The target was a nuclear transport factor 2 family protein from Bacillales, possibly a single domain of it.

Target sequence: MEYNGLKIICPDDCGNAPKKYFLKELSIAFAKNDLAFMVDNITEDFNWNIVGKKLIQGKDSFVETLKQMQNNKVKELHISNIITHGYDGSVNGTFILENKKIYAFCNVYKFISPRNNSKIKECTSYVIESL

Starting minibinder sequence: QLLAREVTPEERESARKNLESAEARVAKYPGPDAEKALKRLRREVEKYEKTGDMLDYIFGLADVVMELKASEARLAAQ

The predicted pose of the binder on its target:
């Protein structure tokens, strides 16, 4: 599947529940730097902890970081697993940039409520350049 | 950085243009925090050019922009 030049690879069942579908759509929005989607779905005090690299605190700093990532467009997003339970969700996979660099990632999300359609207050990311 | 590699000429040019733009803006809207962020960005661009590890370079750009917003607001209020 393609979204404006972004190739998406995901198992057939990766969106087979509402929160899994949401995390699939969130991962696509992240890869596209879709600021409007991200802003609508995170809290004002949202924290993004990129383990070993940076703790990005607050919606404004998060948005600015995504703007700077625009220069390194994601060409392919491969989702391996989406897991959800209660307040928690995770997505792991790989992404490939236009410059051909490949990254393995695991994102762990904390929602403000276990209900569907709740906002995300935290994301913890493990990102490693892959072979 | 186990898989570090040099950036392409195109990536180097893009990073150098972004740094040049940041330098011009900090010169126009100076402040100690913006100047500190710019110093860090220079180091992160050099590292990025040698290793291809873009994250610290991206964080450096974002930090300069955030500090510039504060400096610009302060100077506009005077």
């Amino acid at each position: 599947m393609e979204y404006n030049g972004l190739k998406i690879i995901c198992p057939d069942d990766c969106g087979n529940a509402p929160k899994k579908y949401f995390l699939k759509e969130l991962s696509i929005a992240f890869a596209k730097n879709d600021l409007a989607f991200m802003v609508d779905n995170i809290t004002e005090d949202f924290n993004w902890n990129i383990v070993g690299k940076k703790l990005i605190q607050g919606k404004d700093s998060f948005v600015e970081t995504l703007k700077q990532m625009q220069n390194n467009k994601v060409k392919e997003l491969h989702i391996s697993n989406i897991i959800t339970h209660g307040y928690d969700g995770s997505v792991n996979g790989t992404f490939i940039l236009e410059n051909k660099k490949i990254y393995a990632f695991c994102n762990v999300y904390k929602f403000i409520s276990p209900r569907n359609n709740s906002k995300i207050k935290e994301c913890t990311s493990y990102v490693i350049e892959s072979l | 950085q186990l898989l570090a590699r040099e950036v392409t000429p195109e990536e180097r040019e893009s990073a150098r243009k972004n740094l040049e733009s940041a330098e011009a803006r900090v010169a126009k809207y100076p402040g100690p925090d913006a100047e500190k962020a710019l110093k860090r960005l220079r180091r992160e661009v050099e590292k990025y050019e040698k290793t291809g590890d873009m994250l610290d370079y991206i964080f450096g750009l974002a930090d300069v922009v955030m500090e510039l917003k504060a400096s610009e607001a302060r100077l506009a209020a005077q």

All structures and binding outcomes described here are computed predictions, with no affinity measurements behind them.

The first candidate had serine in place of the binder's Ala4 and lysine in place of Asn18, and its predicted binding was much stronger than that of the starting design. Loop position 4 made no lasting contact in either form, whereas Lys18, in helix 1, just reached the target's Gln68 and Asn71. The binder's Leu55 also gained contact with target Val127, while Leu3 left target Ser130. These modest shifts did not clearly account for so large a gain. Both mutations were kept, and this candidate became the reference.

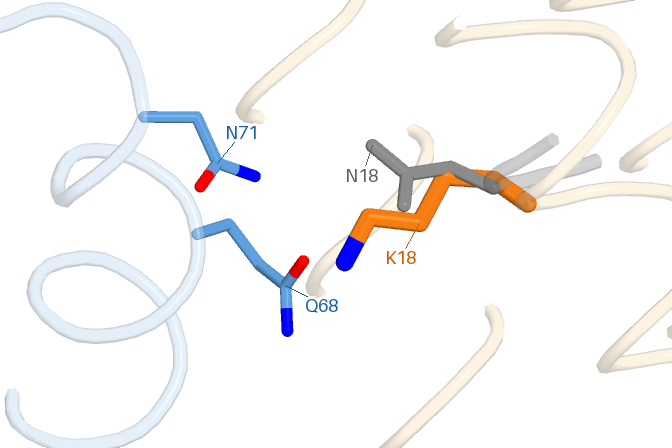
Lysine in place of Asn18 beside target Gln68 and Asn71, with the old side chain gray, the new one orange and target residues blue. These views use one predicted model apiece and draw its polar contacts as dashes; a bond that most other predictions lack is treated as absent in the text.

Alanine in place of Glu13, with glutamate in place of Ser14, left predicted binding essentially unchanged. Neither original helix 1 residue had engaged the target. Glu14 formed a hydrogen bond to target Asn71, but the binder's Met54 and Phe59 lost contact with target Tyr103 and Lys53, respectively. An exposed hydrogen bond competes with water and may have added little. The reference was retained.

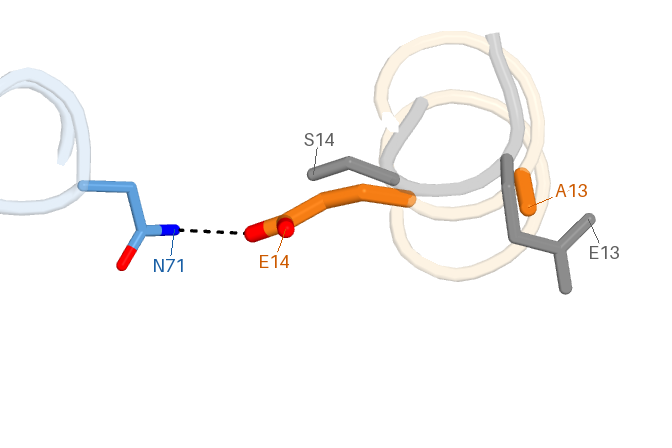
Glutamate in place of Ser14 and alanine in place of Glu13, with target Asn71.

Valine in place of Phe59 and alanine in place of Asp63 were predicted to weaken binding severely, and the complex could not be modelled reliably. In the reference, the Phe59 ring on helix 3 lay against the target's Ile50, Lys53, Lys54, Ile56 and Thr65, while Asp63 formed a salt bridge with target Lys54. Valine offered much less nonpolar surface and alanine no charge, so either could have been responsible.

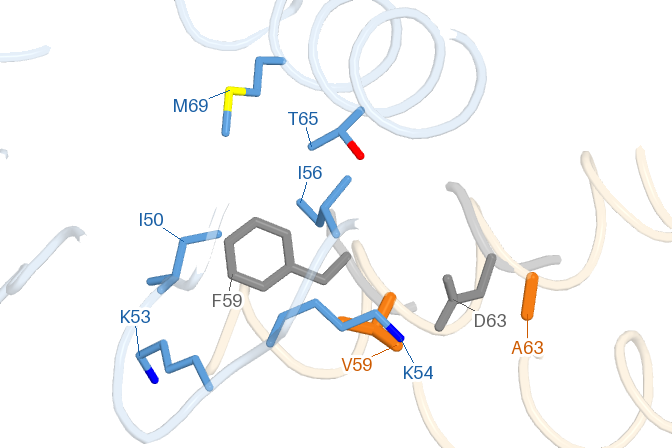
Valine in place of Phe59 and alanine in place of Asp63, superposed on the reference pose near target Ile50, Lys53, Lys54, Ile56 and Thr65.

With lysine in place of Arg5 and leucine in place of Val7, the modelled interaction got stronger. Arg5, in the binder's N-terminal loop, had hydrogen-bonded to the backbone of target Leu131; Lys5 only grazed target Glu129. Position 7 stayed clear of the target. Elsewhere, the binder's Lys18 now formed a hydrogen bond to target Gln68, suggesting an indirect benefit. This candidate became the reference, carrying both mutations forward.

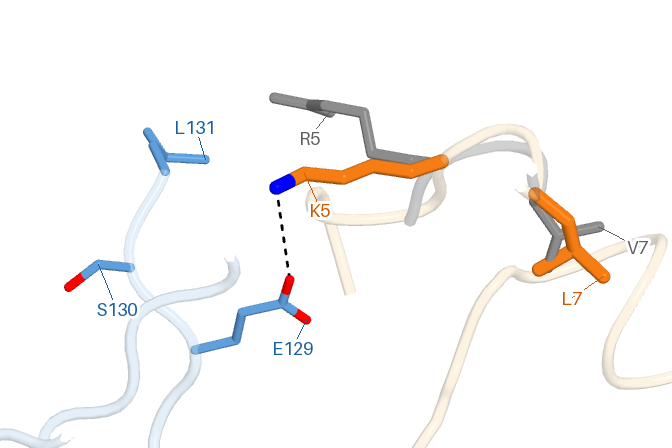
Lysine in place of Arg5 and leucine in place of Val7, with target Glu129, Ser130 and Leu131.

A candidate with tyrosine in place of Ile58 and aspartate in place of Ala62 underperformed badly in silico and gave no dependable binding geometry. On helix 3, Ile58 had rested against the target's Gln68 and Met69, and Ala62 against its Glu64 and Thr65. Tyrosine may have crowded this close helix-to-helix contact, while aspartate would have set a negative charge beside target Glu64.

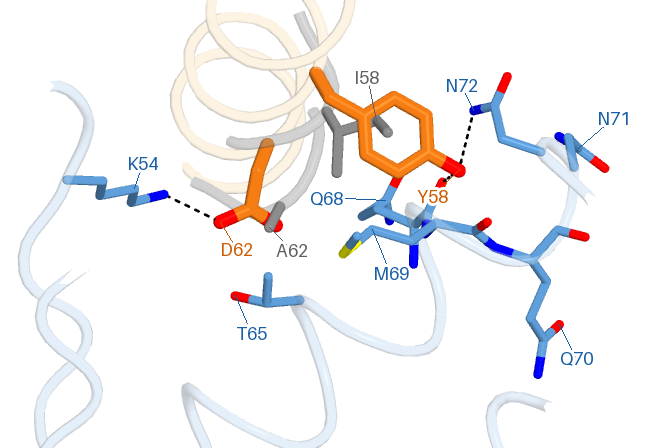
Tyrosine in place of Ile58 and aspartate in place of Ala62, with target residues including Thr65, Gln68 and Met69.

Arginine in place of both Glu20 and Lys69 gave weaker predicted binding. Position 20 remained away from the target, and Arg69, like the lysine, paired with target Glu64 while lying near the positive target Lys67. The differences arose elsewhere: the binder's Gly52 gained a backbone hydrogen bond to target Lys101, but Lys18 lost its bond to target Gln68 and Leu55 separated from target Tyr103. These losses may have outweighed the gain.

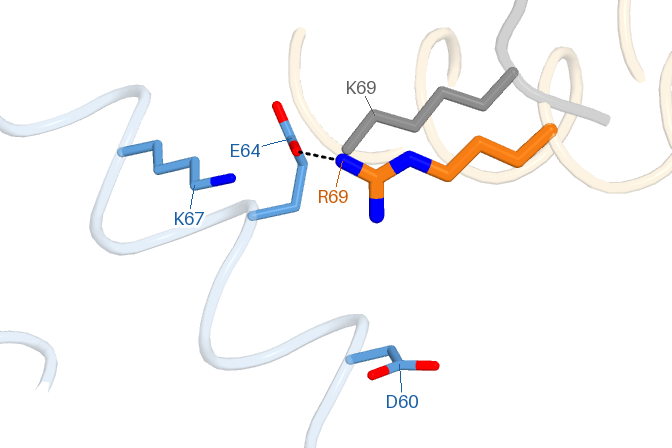
Arginine in place of Lys69, with target Asp60, Glu64 and Lys67.

Proline in place of Leu2, together with alanine in place of Gly60, was predicted to weaken binding sharply. Pro2 added a contact with target Leu131 that leucine had not made, and the binder's Leu55 lost target Tyr103. Position 60, in helix 3, touched the target in neither form. The added methyl group might have disturbed the binder's own packing, but the contacts did not explain the size of the drop.

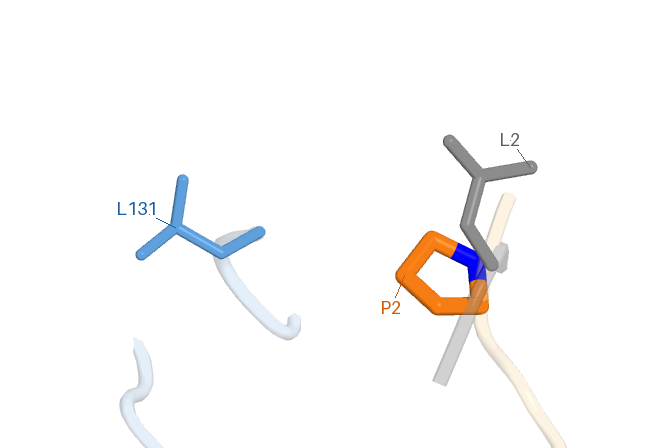
Proline in place of Leu2 beside target Leu131, with the reference binder superposed on the new pose.

Predicted binding was far weaker with serine in place of Ala62 and glutamate in place of Lys69. Ser62 kept the contacts with target Glu64 and Thr65 and added hydrogen bonding to Thr65, including its backbone. At position 69, however, a salt bridge with target Glu64 gave way to neighboring negative charges. Repulsion was a plausible cause, although a cost of burying the serine hydroxyl could not be excluded.

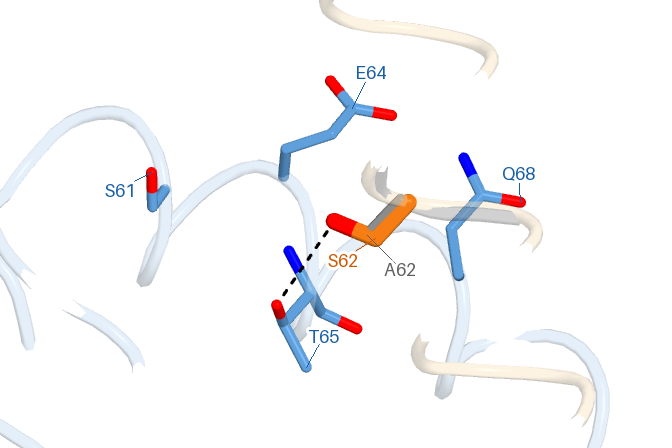
Serine in place of Ala62, with target Ser61, Glu64, Thr65 and Gln68.

The candidate with proline in place of both Leu2 and Leu3 underperformed in silico. Pro2 again met target Leu131, while Pro3, like the leucine before it, had no persistent partner. The binder's Gly52 gained the backbone hydrogen bond to target Lys101, but the links from Lys18 to target Gln68 and from Leu55 to target Tyr103 disappeared. A stiffer terminal loop may have shifted the binder slightly.

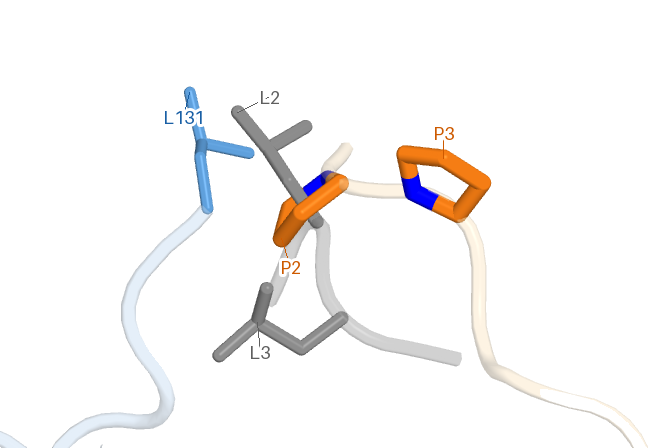
Proline in place of Leu2 and Leu3 near target Leu131, with the reference binder superposed on the new pose.

Serine in place of Ala62, this time with tryptophan in place of Lys69, made the modelled interaction much weaker and left the binder's placement uncertain. Tryptophan could not reproduce the lysine's salt bridge to target Glu64. Both Ser62 candidates had thus also given up the positive charge at position 69, so the effect of serine itself remained unresolved.

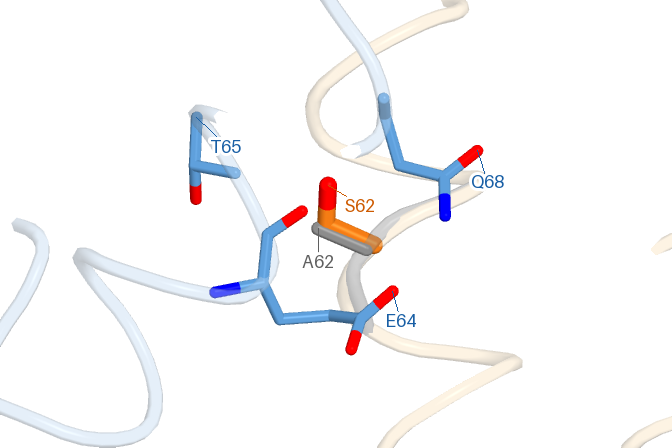
Serine in place of Ala62, superposed on the reference pose near target Glu64, Thr65 and Gln68.

Asparagine in place of Lys18 and phenylalanine in place of Leu55 were predicted to weaken binding. The shorter Asn18 made no hydrogen bond to target Gln68. Phe55, on helix 3, kept the leucine's contacts with target Tyr103 and Val127 and extended to target Lys53 and Met69, but the binder's Asp56 lost its salt bridge with that Lys53. The extra nonpolar contact apparently did not offset the lost polar interactions.

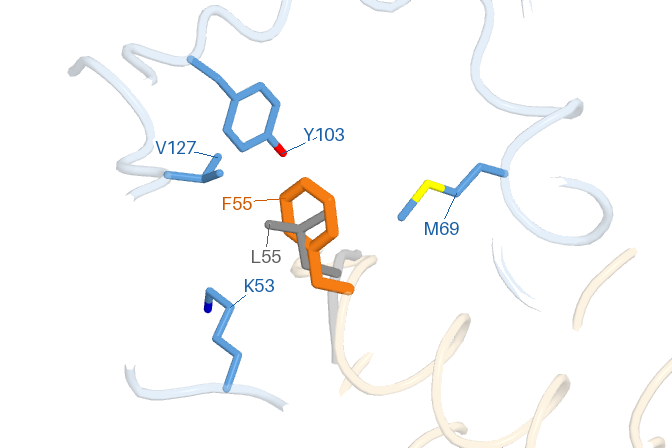
Phenylalanine in place of Leu55, with target Lys53, Met69, Tyr103 and Val127.

With asparagine in place of Leu61 and histidine in place of Met66, predicted binding was much weaker. Leu61 had leaned on target Gln68, which Asn61 did not engage, and His66 kept the methionine's contact with target Glu64 but not with Asp60. The binder's Ile58 and Ala62 also lost contacts, and Phe59 exchanged target Ile56 for Trp48. The more polar side chains appeared to loosen the seating of helix 3.

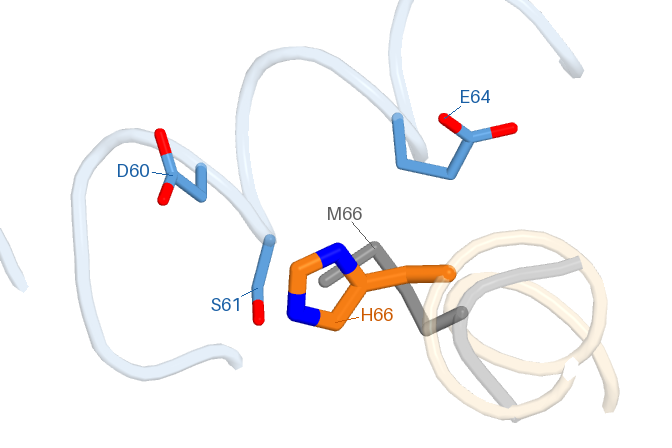
Histidine in place of Met66, with target Asp60, Ser61 and Glu64.

Arginine in place of Glu11, combined with tyrosine in place of Phe59, greatly weakened the modelled interaction, and no credible bound arrangement emerged. Glu11, in helix 1, had only skimmed the target's Asn99 and Lys101, but arginine would have brought like charge toward that lysine. Tyrosine added a hydroxyl to a ring seated among target isoleucines and lysine side chains, where it may have been hard to accommodate.

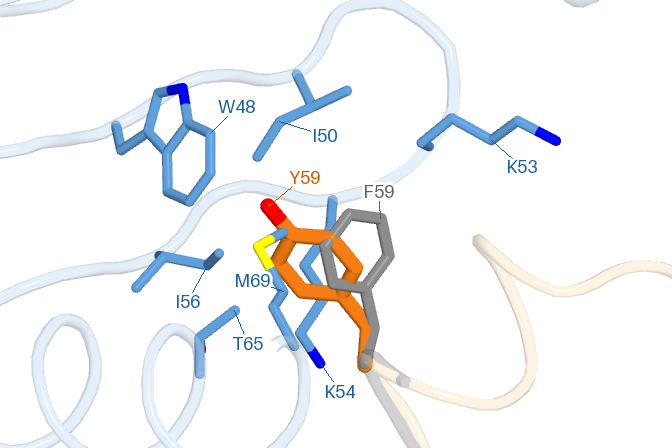
Tyrosine in place of Phe59, superposed on the reference pose near target residues including Ile50, Lys53, Lys54, Ile56 and Thr65.

A candidate carrying glutamine in place of Leu3 and lysine in place of Asp56 underperformed by a wide margin in silico, with no well-defined complex. Leu3 had made no stable contact in the reference, whereas Asp56, on helix 3, had paired with target Lys53. Turning that attraction into repulsion was the likelier explanation.

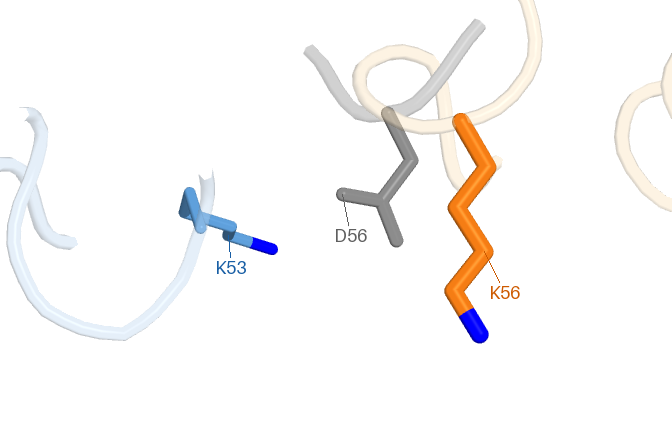
Lysine in place of Asp56, superposed on the reference pose beside target Lys53.

Leucine in place of Phe59 and valine in place of Asp63 were predicted to weaken binding drastically, and the docking was unreliable. Leucine remained hydrophobic but lacked the broad, flat ring that had spanned the patch around target Ile50 and Ile56. Valine removed the charge pairing with target Lys54 and is also a poor helix former. Their contributions could not be separated.

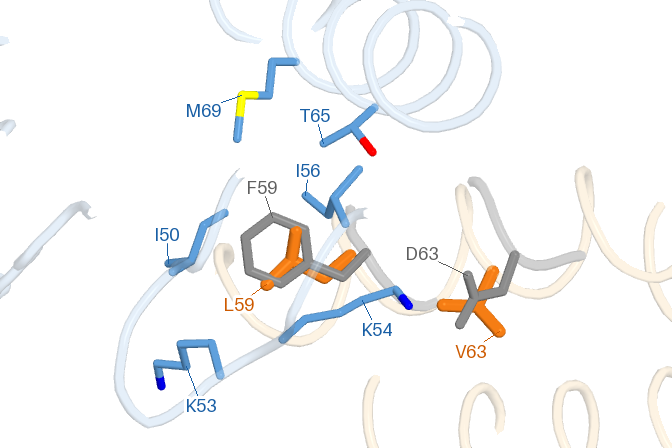
Leucine in place of Phe59 and valine in place of Asp63, with target residues including Ile50, Lys53, Lys54, Ile56 and Thr65.

The modelled interaction got far weaker with glutamate in place of Gly52 and asparagine in place of Asp56, and the binder's position could not be established. Gly52 had brushed target Lys101 from the loop before helix 3, where a larger, less flexible residue may have altered the backbone. Asparagine preserved the size of Asp56 but not its charge, consistent with a role for the salt bridge to target Lys53.

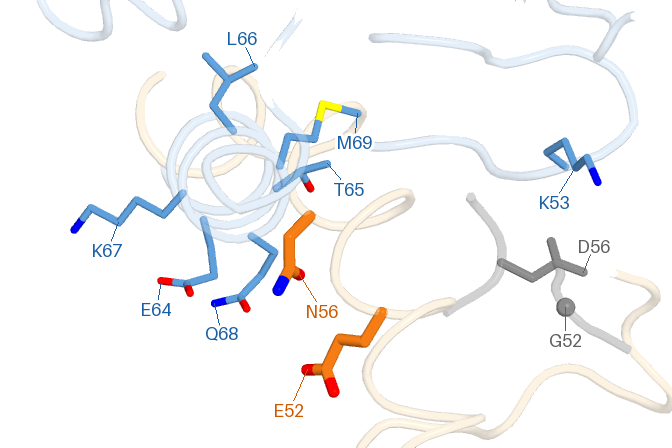
Asparagine in place of Asp56 and glutamate in place of Gly52, superposed on the reference pose, with target Lys53 and Glu64 through Met69.

Tryptophan in place of Leu55, with serine in place of Asp63, produced much weaker predicted binding. Trp55 retained target Tyr103 and Val127 and also reached target Met69 and Phe95, while Ser63 lost the salt bridge to target Lys54 and found no new partner. As with Phe55, broader aromatic contact did not rescue a candidate that had lost a charge pair, though the bulk itself might also have been costly.

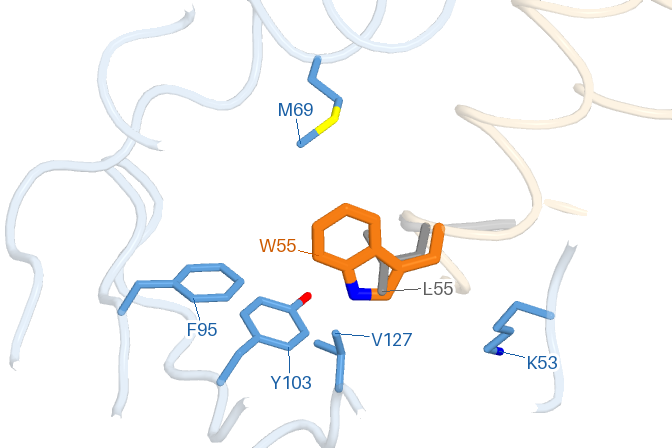
Tryptophan in place of Leu55, with target Lys53, Met69, Phe95, Tyr103 and Val127.

Asparagine in place of Leu3 and tyrosine in place of Phe59 were predicted to weaken binding substantially. Position 3 stayed off the target. Tyr59 remained against the target's Ile50, Lys53, Lys54 and Thr65, but lost Ile56 and formed no hydrogen bond with the target. This suggested that the site suited an unsubstituted ring better, although the loop mutation could have contributed.

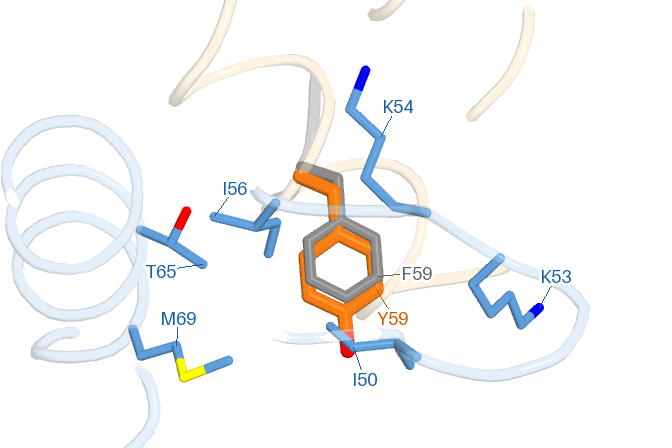
Tyrosine in place of Phe59, with target Ile50, Lys53, Lys54, Ile56, Thr65 and Met69.

With tyrosine in place of both Ser14 and Phe59, the candidate underperformed heavily in silico, and the binder adopted a different pose. Tyr59 left its original site for the target's Pro18, Lys19, Phe22, Asn116 and Asn117. Tyr14, unlike the unengaged serine, hydrogen-bonded to target Glu25 and lay against target Phe37. These contacts replaced the original interface and did not add to it, in keeping with a poor fit of tyrosine at the Phe59 site.

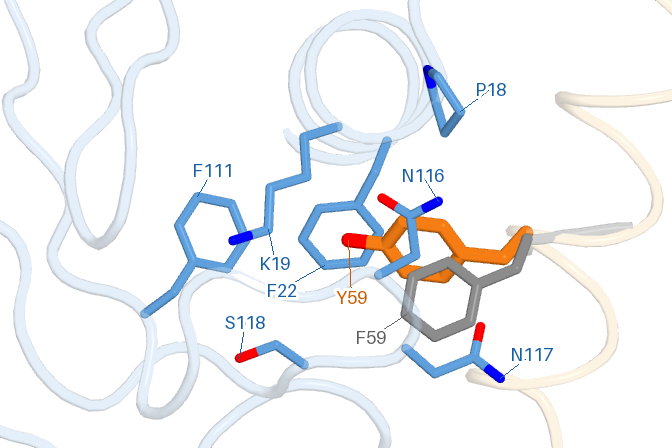
Tyrosine in place of Phe59, with target residues including Pro18, Lys19, Phe22, Asn116 and Asn117, and the reference binder superposed on the new pose.

The best design overall was the fourth candidate, with serine in place of Ala4, lysine in place of Arg5, leucine in place of Val7 and lysine in place of Asn18. Its interface was modelled with confidence, and its predicted binding was much stronger than at the start.

Final sequence: QLLSKELTPEERESARKKLESAEARVAKYPGPDAEKALKRLRREVEKYEKTGDMLDYIFGLADVVMELKASEARLAAQ

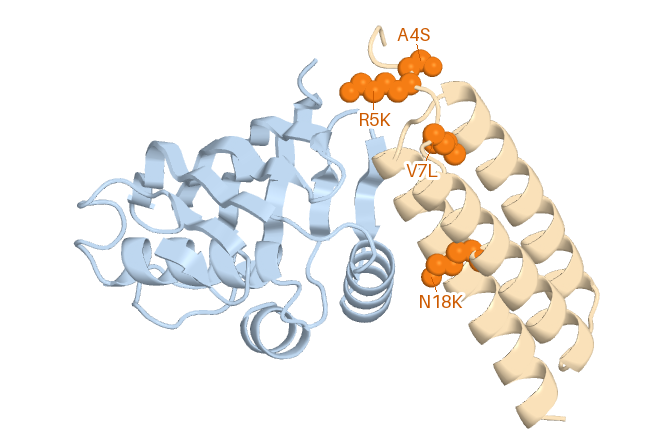
The whole final complex, with the target pale blue, the binder pale orange and side chains that differ from the start as orange spheres.

Because mutations came in pairs, preferences at single positions remained inferences. The predictions favored an interface carried by the binder's helix 3, with phenylalanine at position 59 against the target's Ile50, Lys53, Lys54, Ile56 and Thr65. Around it, they favored nonpolar side chains: Met54 and Leu55 near target Leu97, Tyr103 and Val127, and Ile58, Leu61, a small Ala62, Val65 and Met66 along the target helix from Asp60 to Met69. The favored charges were negative at binder positions 53 and 56 for target Lys53, negative at 63 for target Lys54, and positive, preferably lysine, at 69 for target Glu64. From helix 1, a long Lys18 reaching target Gln68 accompanied the strongest predicted binding.

The predictions argued against neutralizing or reversing the charges at 56, 63 and 69, replacing Phe59 with an aliphatic residue or tyrosine, and putting polar residues at 58, 61, 62 or 66. Candidates with aromatic residues at 55, proline near the N-terminus or replacements for Gly52 or Gly60 also fared worse. The favored binder kept the close fit and charge pairing of helix 3 intact and was varied only outside it.